Reshaping a minibinder against an Ead/Ea22-like protein

A phenylalanine stands out on one helix of our target, an Ead/Ea22-like family protein from Enterobacteriaceae. The starting binder, a small three-helix protein, closes around that ring with its first two helices. Both the structures and the changes in binding described here are computed, not measured.

Target sequence: MKPTYEELEQQVLDQAVQLANAESKCRELAAESAALKQSKPSLKTMMSALDAFYADEDVPESAMLIAFNILRGDIETPTTEAVLAEVRAQGVDAAIAHLSKKFEGTGHIGVPVMALEWLSQEIRKGAAQ

Starting binder: SLREFLYSYIDEAREILRAAERNGGSEDDLDRAWKILDFSFLGLMALDAGDYEAAIYYYRRIQ

In silico complex, binder last:
Amino acid sequence: MKPTYEELEQQVLDQAVQLANAESKCRELAAESAALKQSKPSLKTMMSALDAFYADEDVPESAMLIAFNILRGDIETPTTEAVLAEVRAQGVDAAIAHLSKKFEGTGHIGVPVMALEWLSQEIRKGAAQ
Amino acid sequence: SLREFLYSYIDEAREILRAAERNGGSEDDLDRAWKILDFSFLGLMALDAGDYEAAIYYYRRIQ
Repeated sequence: MKPTYEELEQQVLDQAVQLANAESKCRELAAESAALKQSKPSLKTMMSALDAFYADEDVPESAMLIAFNILRGDIETPTTEAVLAEVRAQGVDAAIAHLSKKFEGTGHIGVPVMALEWLSQEIRKGAAQ
Repeated sequence: SLREFLYSYIDEAREILRAAERNGGSEDDLDRAWKILDFSFLGLMALDAGDYEAAIYYYRRIQ
């Protein structure tokens, strides 16, 4: 049976709750990471991160991620924020999988799925690569 | 907005670090700048992820 608009809205709300729970766990992990105390970067490293952050007057999301990775000393591996972003993106991916399976063959959820795929990608782009 | 407050803190950290480059910075100055950058970037990432409560938590850690 094809879901109604109202049923789809409820399923999106349920996935939002799952995302919120994942976000709360991410805040807890970030607090623990801060408490475990990363070594302070050198002055030179901090200035390099700021140069990357301010490289574009509009401060695009990619500049922020590059700066964050420089501060953590790791441009190509996940940082604490990258772990948080990945957990959030996995929650969105679960919503995509659920919607795709639930409405398989209907042809009416392509736009919502594409929007969620975009969101998942944007969340991951907020994480350093 | 909270995003604007976070950007303002990052600019403050930049000025602390610029002063340290010019004149030599105390360890306390560098610790302050680091604390600002660490939590400001986490706050911005939380805002971009739509997690306003996490962003407020990180913002409060700056202070």

That phenylalanine is the target's F53, met by the binder's Y7, I10, F41 and L44. It lies in a greasy strip that also includes the target's L43, M46, L50, M64, F68 and L71. Every swap below is made in the binder, on the running best.

Carrying K35->I, D38->I, M45->I and R61->Q, the first design is probably a stronger binder than the start, and becomes the running best. The pose shifts. I38 trades a salt bridge to the target's R72 for packing on its L36, F68 and L71, while I45 keeps the methionine's contacts and adds the target's L84. I35 and Q61, previously without steady partners, both reach the target's K37, Q61 by a hydrogen bond. Broader nonpolar contact plausibly helps, but the swaps share the credit.

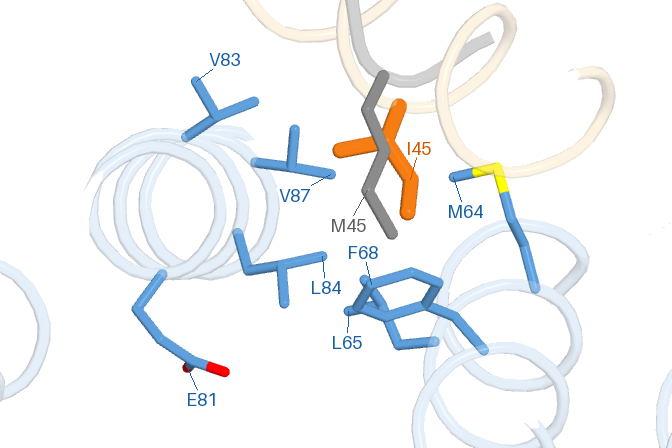
M45->I near the target's M64, L65, F68 and L84, with the old side chain gray, the new one orange and target residues blue. Here and below, any dashes link polar atoms that lie close in one sampled model; a bond that most other predictions lack is treated as absent in the text.

In our computational screen, R14->L, L17->V and A54->R are predicted to weaken binding sharply, and we drop them. No reliable pose emerges. The binder's R14 lay on the target's L50 and Y54, its L17 on L43, M46 and M47, and its A54 just grazed L29. Valine may be too short for the leucine's job, though any of the swaps could be responsible.

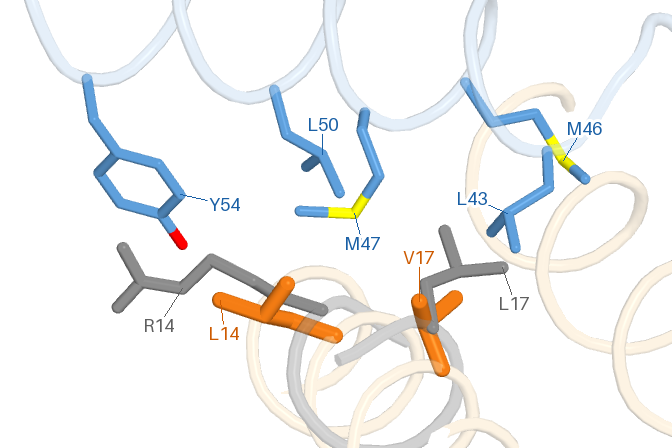
L17->V and R14->L, drawn on the earlier pose, with the target's L43, M46, M47, L50 and Y54.

A quick computational pass on R14->K, A49->L and Y58->K suggests they hurt binding badly, so the running best stays. Again the model cannot place the binder with confidence. Leucine might crowd the spot where the binder's A49 met the target's V83, and lysine is a poor substitute for Y58 against the target's greasy L29.

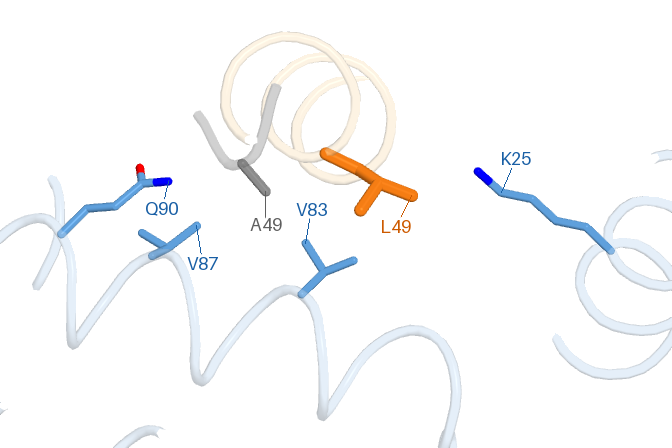
A49->L, drawn on the earlier pose, with the target's K25, V83, V87 and Q90.

Together, D48->A, A54->T and Y57->F appear beneficial to predicted binding, and we carry them forward. A48 removes a negative charge from beside the target's E61 and packs there instead. On the binder's third helix, T54 gains a hydrogen bond to the target's K25, and F57 extends from the target's L29 to A30. Each makes chemical sense, but none is tested alone.

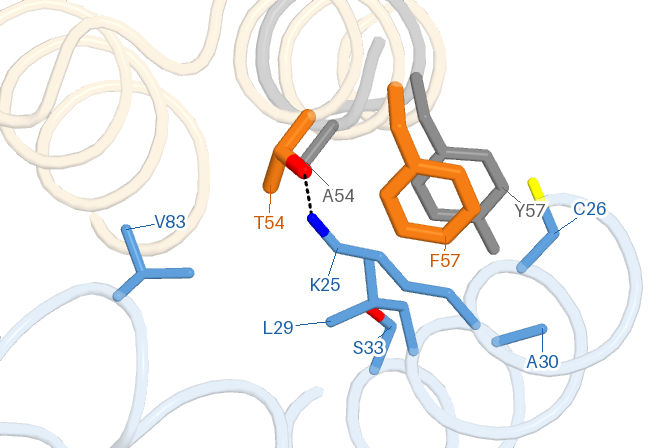
Y57->F and A54->T with the target's K25, L29, A30 and S33.

Following W34->S, the binder is predicted to bind more strongly, giving a new running best. The tryptophan spread across the target's L36, S39, K40, P41, M46 and L71 and hydrogen-bonded to its backbone, whereas serine touches only P41 and M46. Elsewhere, the binder's L30 gains the target's M46, its F41 gains F68, and its A49 makes a backbone hydrogen bond to Q90, although its E27 loses a salt bridge to K40. Perhaps the big ring kept the rest of the helix from settling.

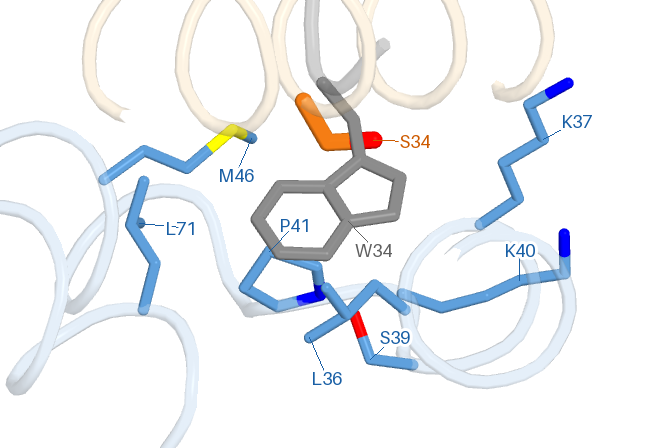
W34->S with the target's L36, K40, P41, M46 and L71.

After I10->K, E21->D, I35->V and I45->Q, the predicted affinity is much lower, and we keep none of them. The binder's I45 sat among the target's M64, L65, F68, V83 and L84, and polar glutamine retains only F68. The shorter D21 hardly reaches the target's L43 and lets go of M47. K10 still lies on the target's F53 and Y54, now bringing a charge, and V35 changes little. I suspect position 45 most.

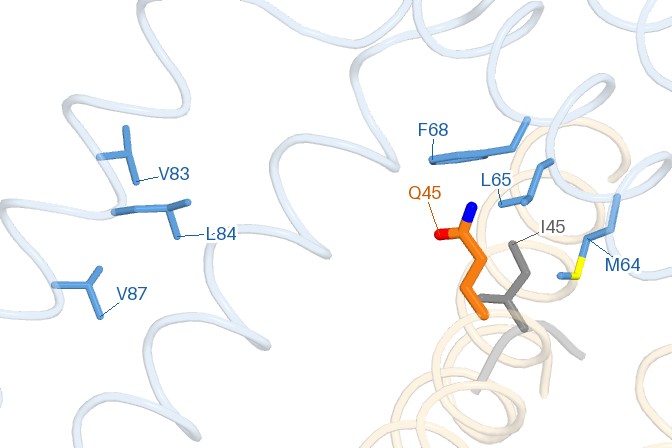
I45->Q with the target's M64, L65, F68, V83 and L84.

With L30->I, L42->I and Y58->T, the binder is probably no different in strength from the running best, which stays. I42 holds the same target residues as the leucine, F68 and T80. I30 loosens on the target's M46, and T58 gives up contacts that were only glancing, so little seems to be lost.

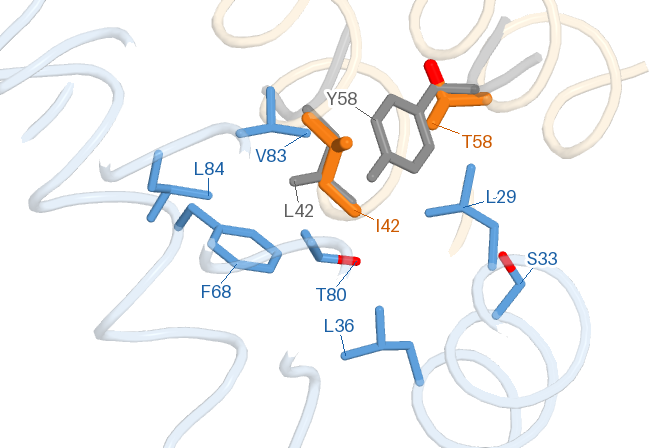
L42->I and Y58->T with the target's L29, S33, F68 and T80.

The screen predicts that L17->S, F39->M and L44->W greatly weaken binding, and they are set aside. There is no dependable pose to inspect. Serine would leave the target's L43, M46 and M47 poorly covered, methionine replaces a ring lying on its S33 and K37, and tryptophan may not fit against its F53 and M64.

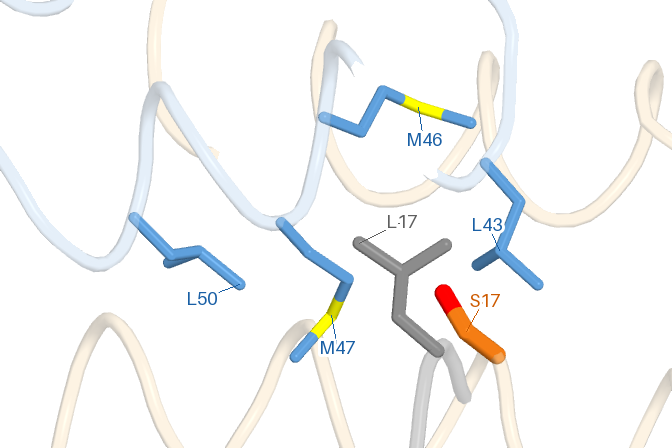
L17->S, drawn on the earlier pose, with the target's L43, M46, M47 and L50.

On a quick pass through the model, L17->Y seems to hurt binding severely, so leucine stays. Tyrosine keeps the target's L43, M46 and M47 and even adds L50. But the binder's A20 loses the target's L43, and its E21 loses both L43 and M47, as though the ring props that end of the helix away. With valine and serine also appearing in much weaker designs, this spot looks sized for leucine.

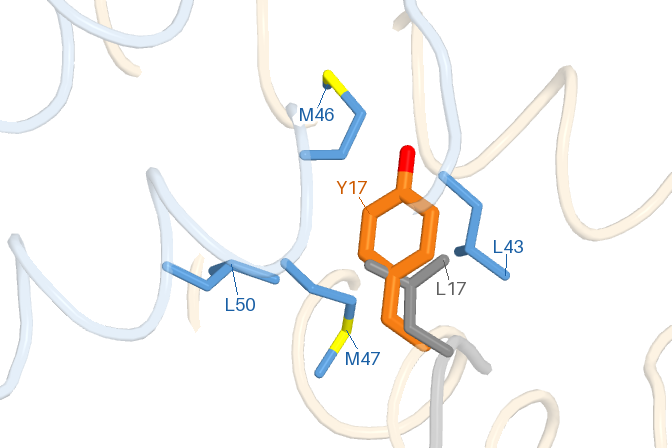
L17->Y with the target's L43, M46, M47 and L50.

R14->H appears inconsequential for predicted binding and is not adopted. Histidine covers the target's L50 and Y54, as arginine did, and also touches M47. The arginine's charge evidently matters little here.

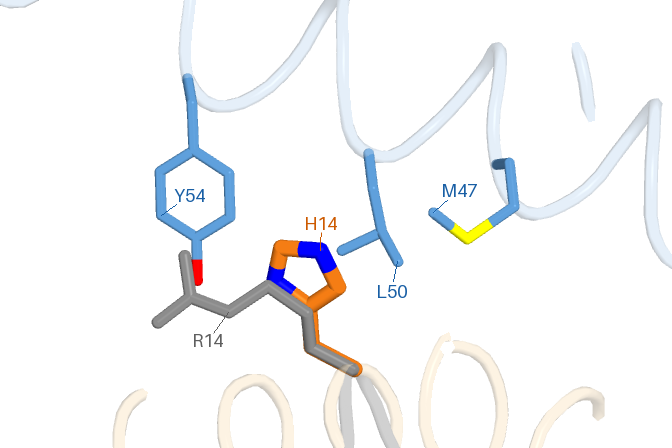
R14->H with the target's M47, L50 and Y54.

Following E4->R, F5->R and R18->E, the binder is expected to bind about as strongly as before, and the running best stands. None of these first-helix positions has a steady target contact before or after, which probably explains the tolerance for such changes in charge. The binder's R14 slips off the target's Y54 at no evident cost.

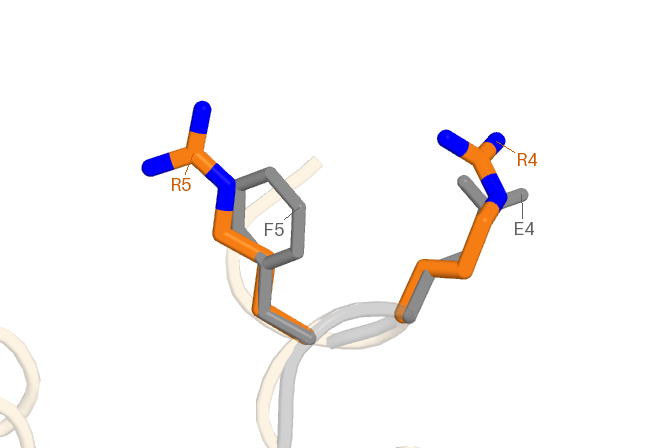
E4->R and F5->R, with no target residue close enough to draw.

After R14->A, the computed affinity is about the same, and we leave the arginine in place. Alanine still touches the target's L50 but loses Y54. Since even this truncation is tolerated, the earlier losses in designs carrying R14->L or R14->K more likely came from the accompanying swaps.

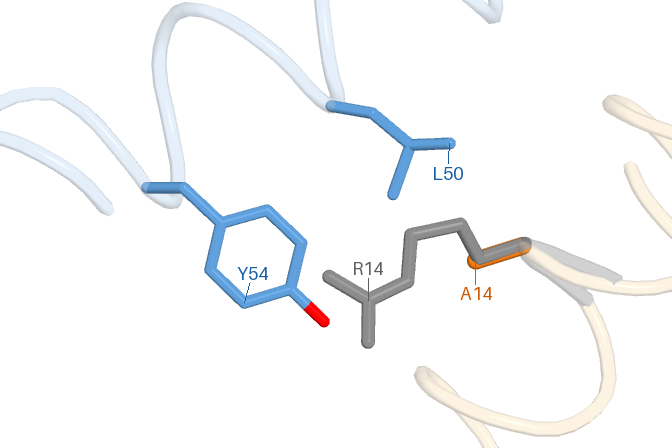
R14->A with the target's L50 and Y54.

Carrying A33->W, the binder is probably far weaker than the running best, and the swap is discarded. The alanine only brushed the target's M46, and with tryptophan the model finds no convincing arrangement. Presumably there is no room for so large a ring, either at the interface or between the binder's own helices.

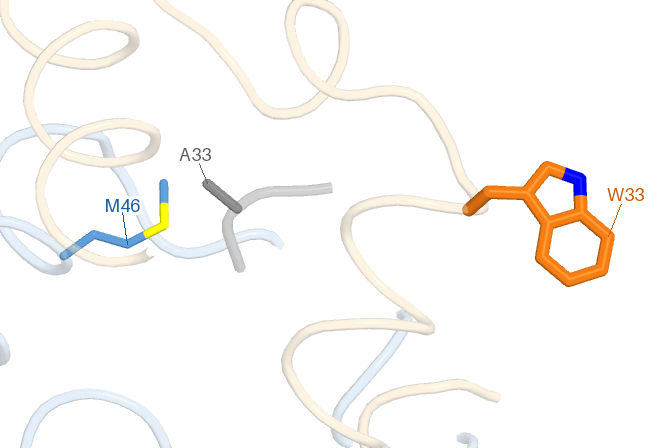
A33->W, drawn on the earlier pose, with the target's M46.

In the screen, Y9->R, D11->E, A46->E and R60->N are predicted to weaken binding, so we do not keep them. Binder positions 9 and 60 remain without steady contacts, and E11 preserves the hydrogen bond to the target's Y54. E46 puts a carboxylate against the target's nonpolar V83, while the binder's L42 loses the target's T80 and its A49 loses E86. That charge may be the trouble, but other contacts form nearby and the cause is unclear.

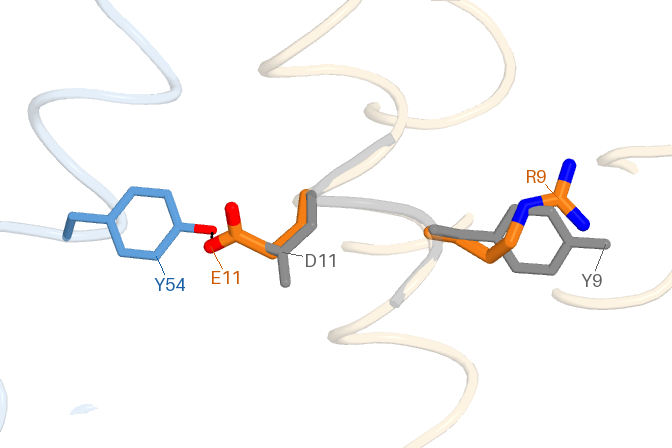
D11->E and Y9->R with the target's Y54.

A quick modelling pass on A20->D, L37->Y and F39->L points to a large loss of binding, and the running best is unchanged. No trustworthy pose remains. Aspartate would press a charge onto the target's L43, and tyrosine would add bulk where the binder's L37 fitted against the target's M46 and L50. L39 also removes the ring from the target's S33 and K37. We cannot separate these effects.

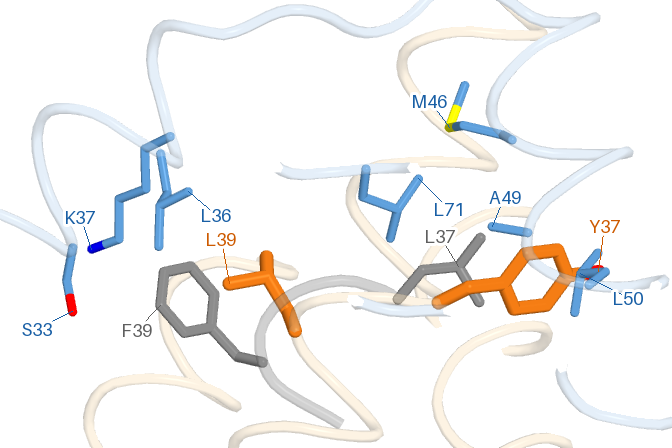
L37->Y and F39->L, drawn on the earlier pose, with the target's S33, K37, M46 and L50.

L42->V appears to make no real difference to predicted binding, and is not carried forward. Valine holds the target's F68 but loses T80, which the binder's Y58 now hydrogen-bonds. Taken with the isoleucine variant, this suggests that several aliphatic shapes will serve here.

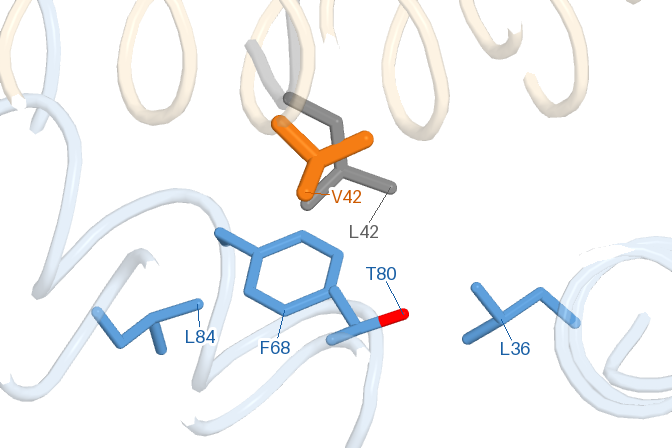
L42->V with the target's L36, F68, T80 and L84.

Following L37->K, A46->L and Q61->R, the binder is predicted to bind far more weakly, and we drop the set. The model gives no firm pose. Lysine would bury a charge against the target's M46 and L50, and arginine would replace the hydrogen-bonding glutamine with a positive charge near the target's K37. Leucine also adds bulk beside the target's V83. Any of these could contribute.

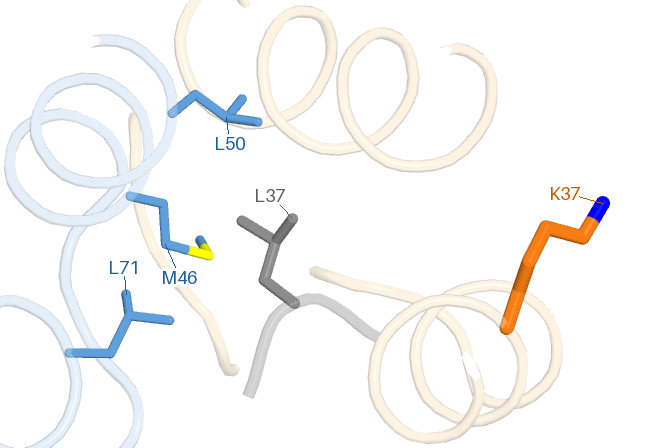
L37->K, drawn on the earlier pose, with the target's M46, L50 and L71.

After D11->S, A33->I, I38->R and Q61->L, the expected affinity is essentially the same, and the running best stays. S11 and L61 give up hydrogen bonds to the target's Y54 and K37, and I33 just skims its M46. R38 still packs on the target's L36 and L71, adding P41 and hydrogen bonds to S39 and the L36 backbone. Gains may offset losses, or those lost bonds may count for little.

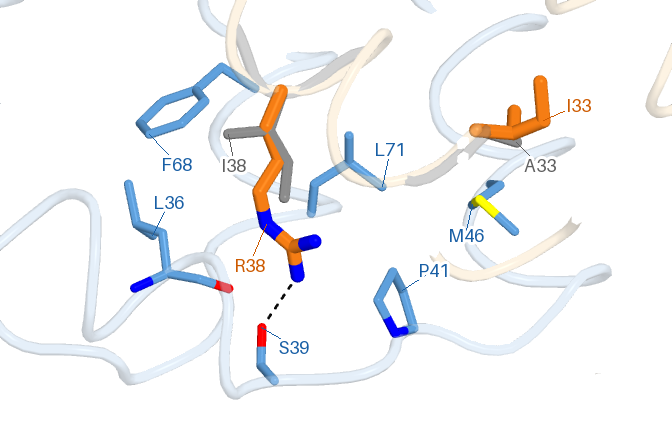
I38->R and A33->I with the target's L36, S39, P41, M46 and L71.

The best design overall is the one reached with W34->S, which also carries K35->I, D38->I, M45->I, D48->A, A54->T, Y57->F and R61->Q. It is predicted to bind far better than the start, with a confidently modelled interface.

Final binder: SLREFLYSYIDEAREILRAAERNGGSEDDLDRASIILIFSFLGLIALAAGDYETAIFYYRQIQ

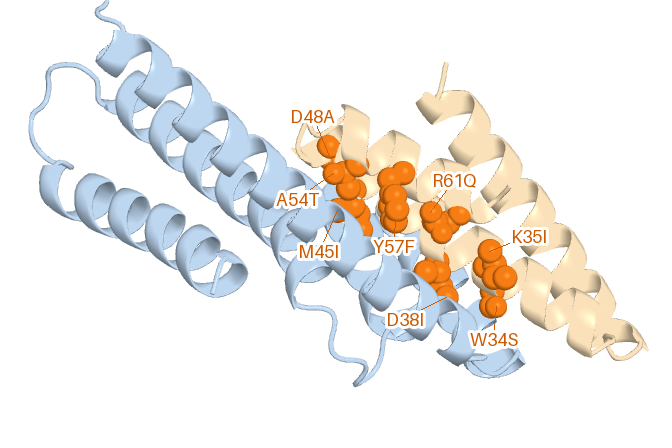
The whole final complex, target pale blue and binder pale orange, with side chains that differ from the start as orange spheres.

The predictions favor a well-fitted nonpolar face. The binder's Y7, I10, F41 and L44 surround the target's F53 throughout, though none is varied alone. Binder position 17 wants leucine against the target's L43, M46 and M47. Results from combined swaps also point to leucine at binder position 37, against the target's M46 and L50, and isoleucine at 45, against its M64, F68 and L84. At binder position 34, serine is favored over tryptophan. Position 38 accepts isoleucine or arginine against the target's L36 and L71, and 42 accepts leucine, isoleucine or valine against its F68.

At the edges, the favored design has no acid at binder position 48, near the target's E61, and offers T54 and Q61 to the target's K25 and K37, with F57 on its L29. Binder positions 4, 5, 14 and 18 look forgiving. The predictions argue against large rings at 17 and 33 and, less directly, against polar or charged groups at 20, 37, 45 and 46, where the binder meets the target's greasy side chains.